Engineer: Which surface of this bacterial glutaredoxin does the 89-residue minibinder cover? These are the two starting sequences.
Target, glutaredoxin: MRLILYSKPGCHLCEGLQEKLEQIQNLSFELEIRDITTREDWFAAYEYEVPVLFLSNHRGEEEKEASEKPLPRPSPRASVQQLEQMLRKYLAN
Starting binder: EEIEFDFEEDFEEILEELRRRRLRRRLFIFRNSRGDTLKIVIRPFDGDIEVQMFYRINGRSKFYDGYDEEIIERLLRRARLYARIIRRQ

Analyst: It covers a continuous patch with three parts. One is the stretch Lys8, Gly10, Cys11, His12 and Leu13, where a loop runs into a helix. The second is the loop Glu47, Tyr48, Glu49 and Val50. The third is the loop from Arg73 to Arg77, which includes two prolines. So the patch offers acids at Glu47 and Glu49, bases at Arg73 and Arg77, and greasy or aromatic surface between them. The structures and the outcomes we discuss are all computed by a prediction model; no experiment has confirmed any of them.

Engineer: First round: D46E/D65T. Is this variant a weaker or stronger partner for the target?

Analyst: Weaker, by the prediction, so the starting design remains the best design so far. In that design, the binder's Asp46, in a loop, hydrogen-bonds to the target's Ser75. Its Asp65, on strand 4, packs on Cys11, His12 and Leu13, and hydrogen-bonds to His12 and to the backbone of His12 and Leu13. The variant's pose is too uncertain to show what replaces these contacts. Threonine is polar but has no negative charge, which may matter at position 65, though the two substitutions can't be separated.

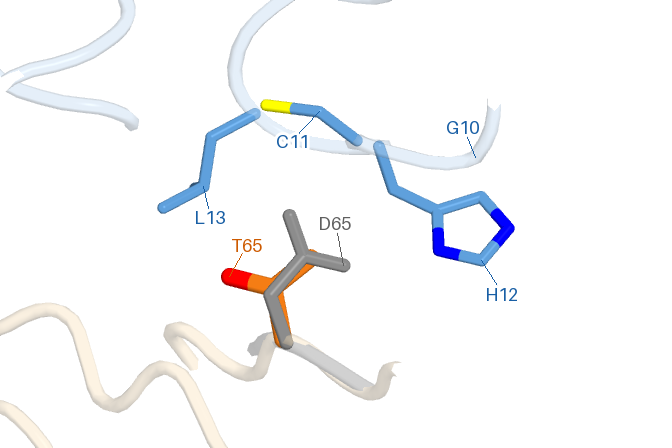
Close-up of D65T, with the variant laid onto the earlier design's pose, near target residues Gly10, Cys11, His12 and Leu13; old side chain gray, new one orange, target residues blue. Here and below, any dashes link polar atoms that lie close in one sampled model; the description keeps to bonds found in a majority of the models.

Engineer: Next, K39Q/V41M/E50V, all on strands 2 and 3. Quick question: does this make the binder bind the target better?

Analyst: No, it is predicted to bind worse, and the starting design stands. Lys39 pairs with the target's Glu47 and packs on Tyr48, Val41 also packs on Tyr48, and Glu50 pairs with Arg73 while touching Leu13 and Pro76. The new contacts can't be read with confidence. Two of the three substitutions remove a charge that has an opposite partner on the target, a likely cost, but the round doesn't say which one matters most.

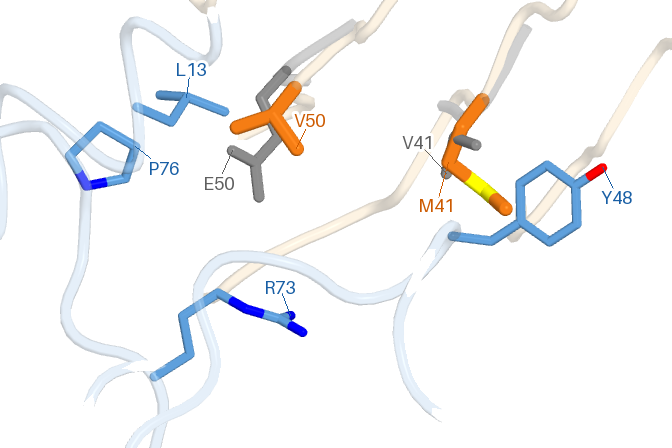
Close-up of E50V and V41M near target residues Leu13, Tyr48, Arg73 and Pro76.

Engineer: R25K/D65L, then. Does it reduce the binder's affinity for the target?

Analyst: Yes, the predicted affinity drops, and the starting design is kept. Arg25, in a loop, forms a salt bridge with the target's Glu49 and hydrogen-bonds to the backbone of Tyr48. Lysine keeps the positive charge there. Leucine at 65 keeps neither the charge nor the polarity of Asp65, so it can't replace that residue's hydrogen bonds to His12 and Leu13. That is a plausible reason for the loss, but the model gives no dependable pose, and the lysine may contribute too.

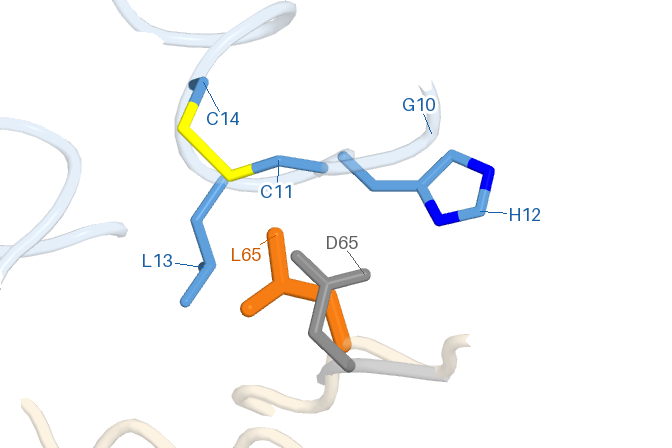
Close-up of D65L, with the variant laid onto the earlier design's pose, near target residues Gly10, Cys11, His12, Leu13 and Cys14.

Engineer: Now two loop positions, F5I/G47D. Say what this does to the interaction with the target.

Analyst: It is predicted to tighten the interaction, so both substitutions are carried forward. The contacts don't explain why: neither position has a steady contact with the target, before or after. Asp47 does add a negative charge in the same loop as Asp46, but any benefit from that is a guess.

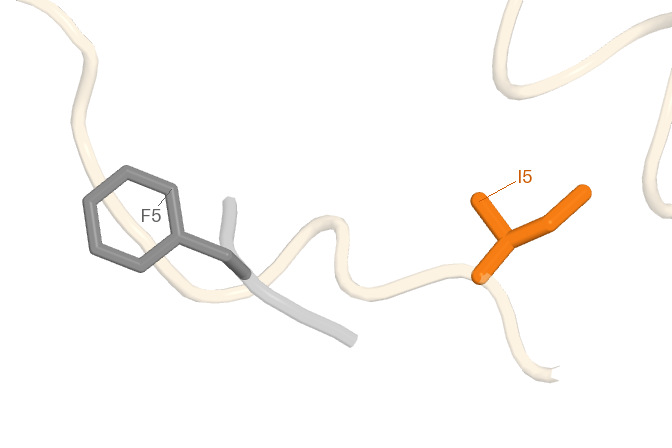
Close-up of F5I, with the old binder laid onto the new pose; no target residue is close enough to be drawn.

Engineer: On that new background, R25Y/D65Y. Is the variant a weaker or stronger partner?

Analyst: Much weaker, according to the model, and the best design so far is unchanged. Arg25 is still paired with the target's Glu49, and Asp65 still holds His12 and Leu13. Tyrosine brings bulk and an aromatic ring to both places but no charge, so it can't form a salt bridge with Glu49 or stand in for the acid at 65. The variant's own pose is unclear, and the two losses can't be told apart.

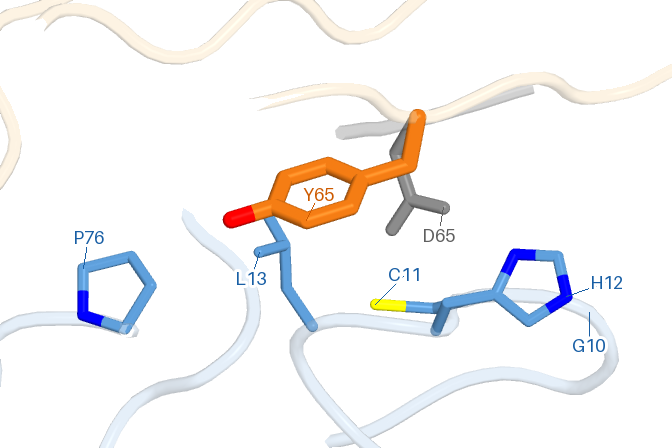
Close-up of D65Y, with the variant laid onto the earlier design's pose, near target residues Gly10, Cys11, His12, Leu13 and Pro76.

Engineer: What about L27F/R43K, on strands 1 and 2? Does it make the binder bind better?

Analyst: No, binding is predicted to be far worse, and neither substitution is kept. Leu27 packs on the target's Tyr48. Arg43 does several jobs: it pairs with Glu49, hydrogen-bonds to the backbone of Tyr48 and packs on Arg73, despite the like charge there. Lysine keeps the positive charge, so charge alone may not be enough at 43. Phenylalanine at 27 could equally be at fault, and no reliable pose settles it.

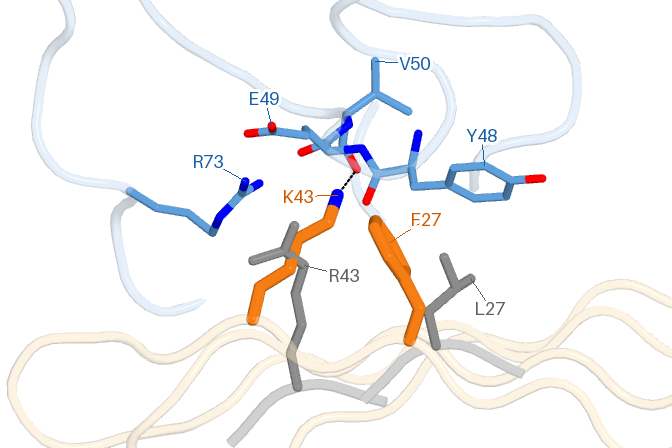
Close-up of R43K and L27F near target residues Tyr48, Glu49, Val50 and Arg73.

Engineer: Y64L/Y67H/D68G, at strand 4 and the loop after it. Does this reduce the affinity?

Analyst: No, the predicted affinity rises, and all three substitutions join the best design so far. Tyr67 packs on the target's Leu13, Pro76 and Arg77; His67 keeps the first two and loses Arg77. Position 64 has no steady contact either way, and position 68 only grazes Arg77. Elsewhere, Phe45 gains packing on Arg73 and Pro74, and Asp47 gains a hydrogen bond to Ser75, while Arg24 loses a salt bridge with Glu49 and Leu27 and Val41 lose Tyr48. With contacts both gained and lost, the source of the improvement isn't clear.

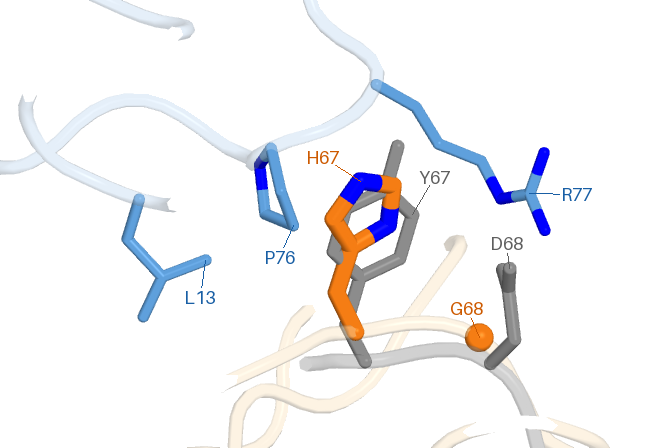
Close-up of Y67H and D68G near target residues Leu13, Pro76 and Arg77.

Engineer: Three more on the strands: R43Q/E50D/D65I. What does this do to the interaction?

Analyst: It loosens it severely, in the model's view, so the best design so far holds. Glutamine removes the charge that Arg43 offers the target's Glu49. Aspartate keeps the charge of Glu50 but is shorter, which may weaken its reach to Arg73. Isoleucine removes the acid beside His12. Any of these could hurt, and the variant's contacts are not predicted clearly enough to rank them.

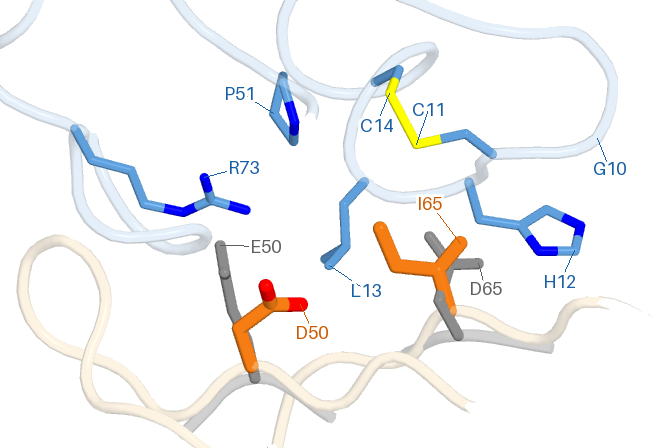
Close-up of D65I and E50D, with the variant laid onto the earlier design's pose, near target residues Gly10, Cys11, His12, Leu13, Cys14, Pro51 and Arg73.

Engineer: D48W/D65S. Weaker or stronger?

Analyst: Much weaker, the model suggests, and neither substitution is adopted. Asp48, on strand 3, forms a salt bridge with the target's Arg77 and packs on it and on Pro76. Tryptophan is large and uncharged, so that salt bridge can't form. Serine at 65 is polar but small and uncharged. Both substitutions remove an acid from the interface, the likeliest common cause, though the pose is too doubtful to check.

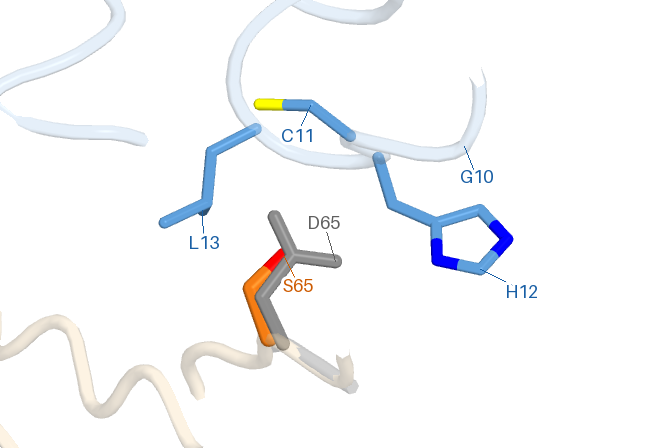
Close-up of D65S, with the variant laid onto the earlier design's pose, near target residues Gly10, Cys11, His12 and Leu13.

Engineer: And E50I/F63V: does the binder bind the target better with these?

Analyst: No, it is predicted to bind far worse, so the best design so far stays. Glu50 pairs with the target's Arg73 and packs on Leu13; isoleucine can't make the salt bridge. Phe63, on strand 4, packs on Lys8, Gly10 and Cys11, and valine is smaller and has no ring to cover them. Both changes look costly on those grounds, but they were tried together and the new pose is uncertain.

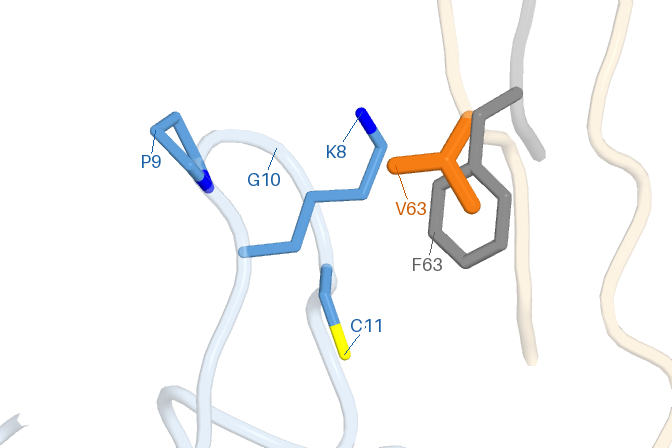
Close-up of F63V near target residues Lys8, Pro9, Gly10 and Cys11.

Engineer: F45N/D48M. Does it reduce the affinity?

Analyst: Yes, by a large margin in the prediction, and the design is not changed. Phe45, on strand 2, lies against the target's Arg73, Pro74, Ser75 and Pro76. Asparagine is smaller and polar, a poor match for the prolines. Methionine at 48 gives up the charge that pairs with Arg77. How the variant would sit is unclear, so the blame can't be divided.

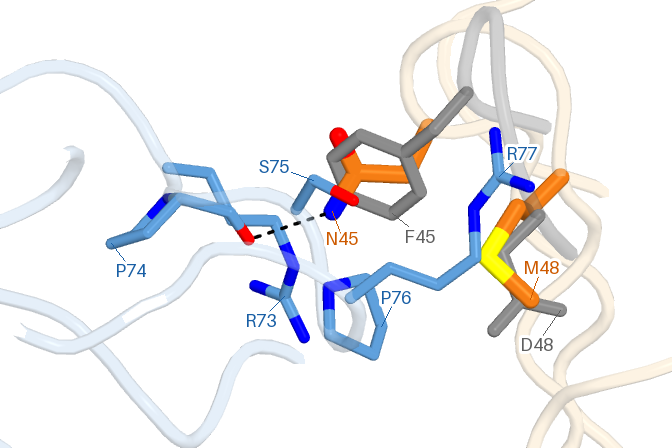
Close-up of F45N and D48M near target residues Arg73, Pro74, Ser75, Pro76 and Arg77.

Engineer: F54M/Y82L, on strand 3 and helix 2. What happens to the interaction?

Analyst: It is expected to loosen, and the best design so far is retained. The contacts don't show why. Phe54 packs on the target's Tyr48, and so does Met54; position 82 has no steady contact in either case. Losing the aromatic ring at 54 may play a part, but that is only an inference.

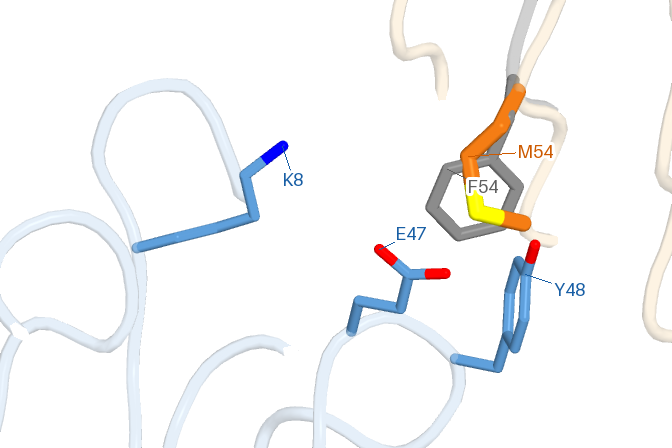
Close-up of F54M near target residues Lys8, Glu47 and Tyr48.

Engineer: S33R/Q52M, in a loop and on strand 3. Is this variant a weaker or stronger partner?

Analyst: Stronger, by the prediction, and both substitutions are carried forward. Gln52 packs on the target's Leu13 and hydrogen-bonds to the backbone of Val50. Met52 gives those up and packs on Tyr48 instead, where Val41 also packs again. The salt bridge with Glu49 passes from Arg25 to Arg26. Position 33 touches nothing steadily. A greasy side chain against Tyr48 is a reasonable explanation, though S33R can't be ruled out.

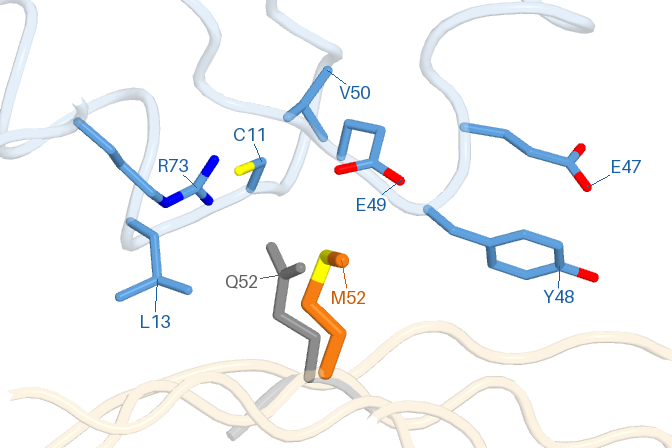
Close-up of Q52M near target residues Cys11, Leu13, Glu47, Tyr48, Glu49, Val50 and Arg73.

Engineer: I5F/D47G puts the original residues back at both positions. Does that make binding better?

Analyst: No, binding is predicted to be far worse, and Ile5 and Asp47 stay. By now Asp47 packs on the target's Arg77 and its backbone hydrogen-bonds to the same residue. Glycine has no side chain to pack and no charge to offer Arg77. Ile5 has no steady contact, so its share is unknown, and the variant's pose is not dependable.

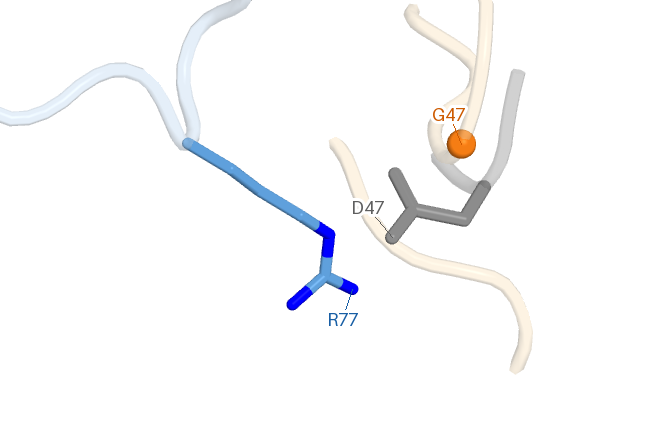
Close-up of D47G near target residue Arg77.

Engineer: D47N/M52E. Does this one reduce the affinity?

Analyst: Yes, sharply in the prediction, so the best design so far is unchanged. Here the new contacts are readable. Glu52 forms a salt bridge with the target's Arg73 and packs on Leu13, but the packing of Met52 on Tyr48 is gone. Asn47, now uncharged, only brushes Arg77. Val41 also loses Tyr48, and Arg26 loses Glu49. The new salt bridge apparently doesn't make up for all that.

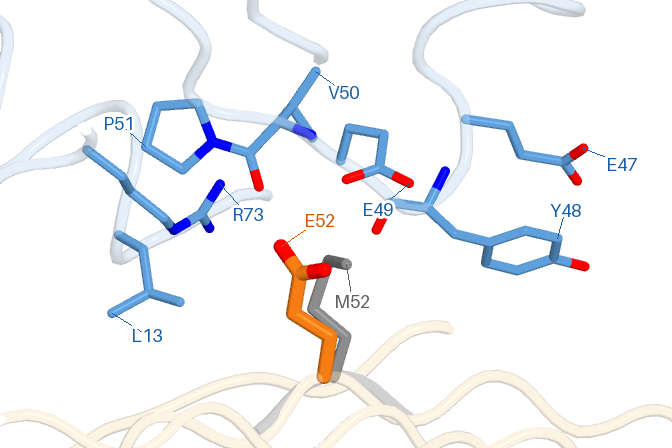
Close-up of M52E near target residues Leu13, Glu47, Tyr48, Glu49, Val50, Pro51 and Arg73.

Engineer: M52F/D65P. Say what it does to the interaction.

Analyst: It is predicted to loosen it greatly, and neither substitution is kept. Proline has no charge and no polar side chain to replace Asp65 at His12 and Leu13, a likely reason. Phenylalanine at 52 is still greasy, but whether it can pack on Tyr48 as Met52 does is unknown, because the pose is unreliable.

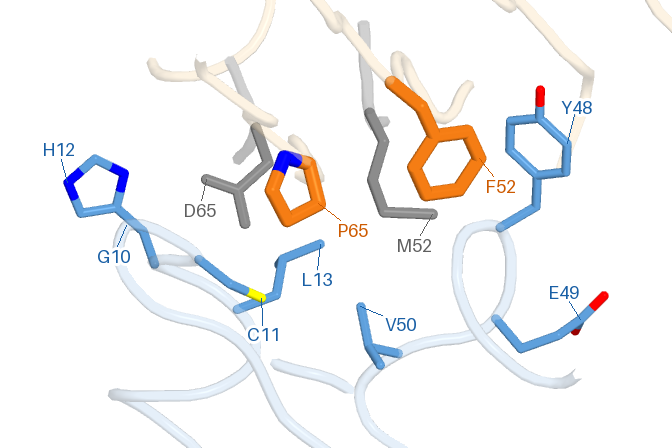
Close-up of D65P and M52F, with the variant laid onto the earlier design's pose, near target residues Gly10, Cys11, His12, Leu13, Tyr48, Glu49 and Val50.

Engineer: So which design comes out on top overall?

Analyst: The one from the S33R/Q52M round. It combines F5I, G47D, Y64L, Y67H, D68G, S33R and Q52M, and is predicted to bind far better than the starting design.
Final binder: EEIEIDFEEDFEEILEELRRRRLRRRLFIFRNRRGDTLKIVIRPFDDDIEVMMFYRINGRSKFLDGHGEEIIERLLRRARLYARIIRRQ

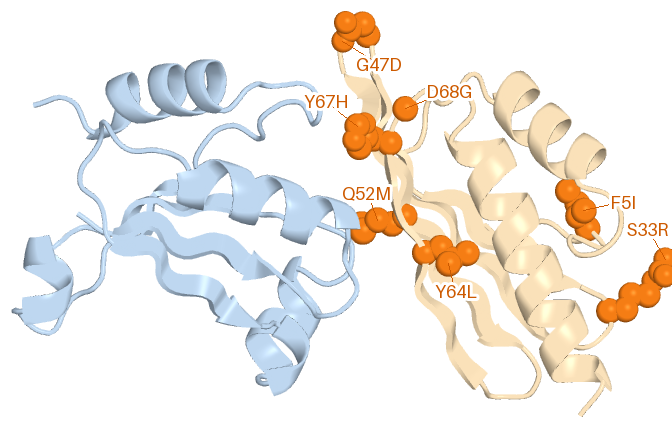
The whole final complex, with the target pale blue, the binder pale orange, and the side chains that differ from the start shown as orange spheres.

Engineer: What does this target want from a binder?

Analyst: The predictions favor matching each part of the patch with its own chemistry.

Beside His12 and Leu13, they favor an acid at 65. Threonine, leucine, tyrosine, isoleucine, serine and proline all fare worse there, though always alongside another substitution. Next to it, Phe63 covers Lys8, Gly10 and Cys11, and the one smaller replacement tried does badly in company.

Around Tyr48, they favor greasy packing from Val41, Met52 and Phe54, with Lys39 alongside. For Glu49, they favor arginine, from Arg43 and a loop arginine at 25 or 26. Lysine and glutamine at 43 both come out far worse, again in combinations.

Along the loop from Arg73 to Arg77, they favor Phe45 against the prolines and acids facing the arginines: Glu50 toward Arg73, and Asp47 and Asp48 toward Arg77. At 50, even the shorter aspartate appears in a losing combination.

What to avoid, then, is removing a charge that has a partner on the target, shrinking the aromatics at 45 and 63, or trading the packing on Tyr48 for one more salt bridge. Since nearly every round changes several residues at once, these are leanings, not proofs for any single position. The gains that come with changes at 5, 33 and 64, away from any steady contact, remain unexplained.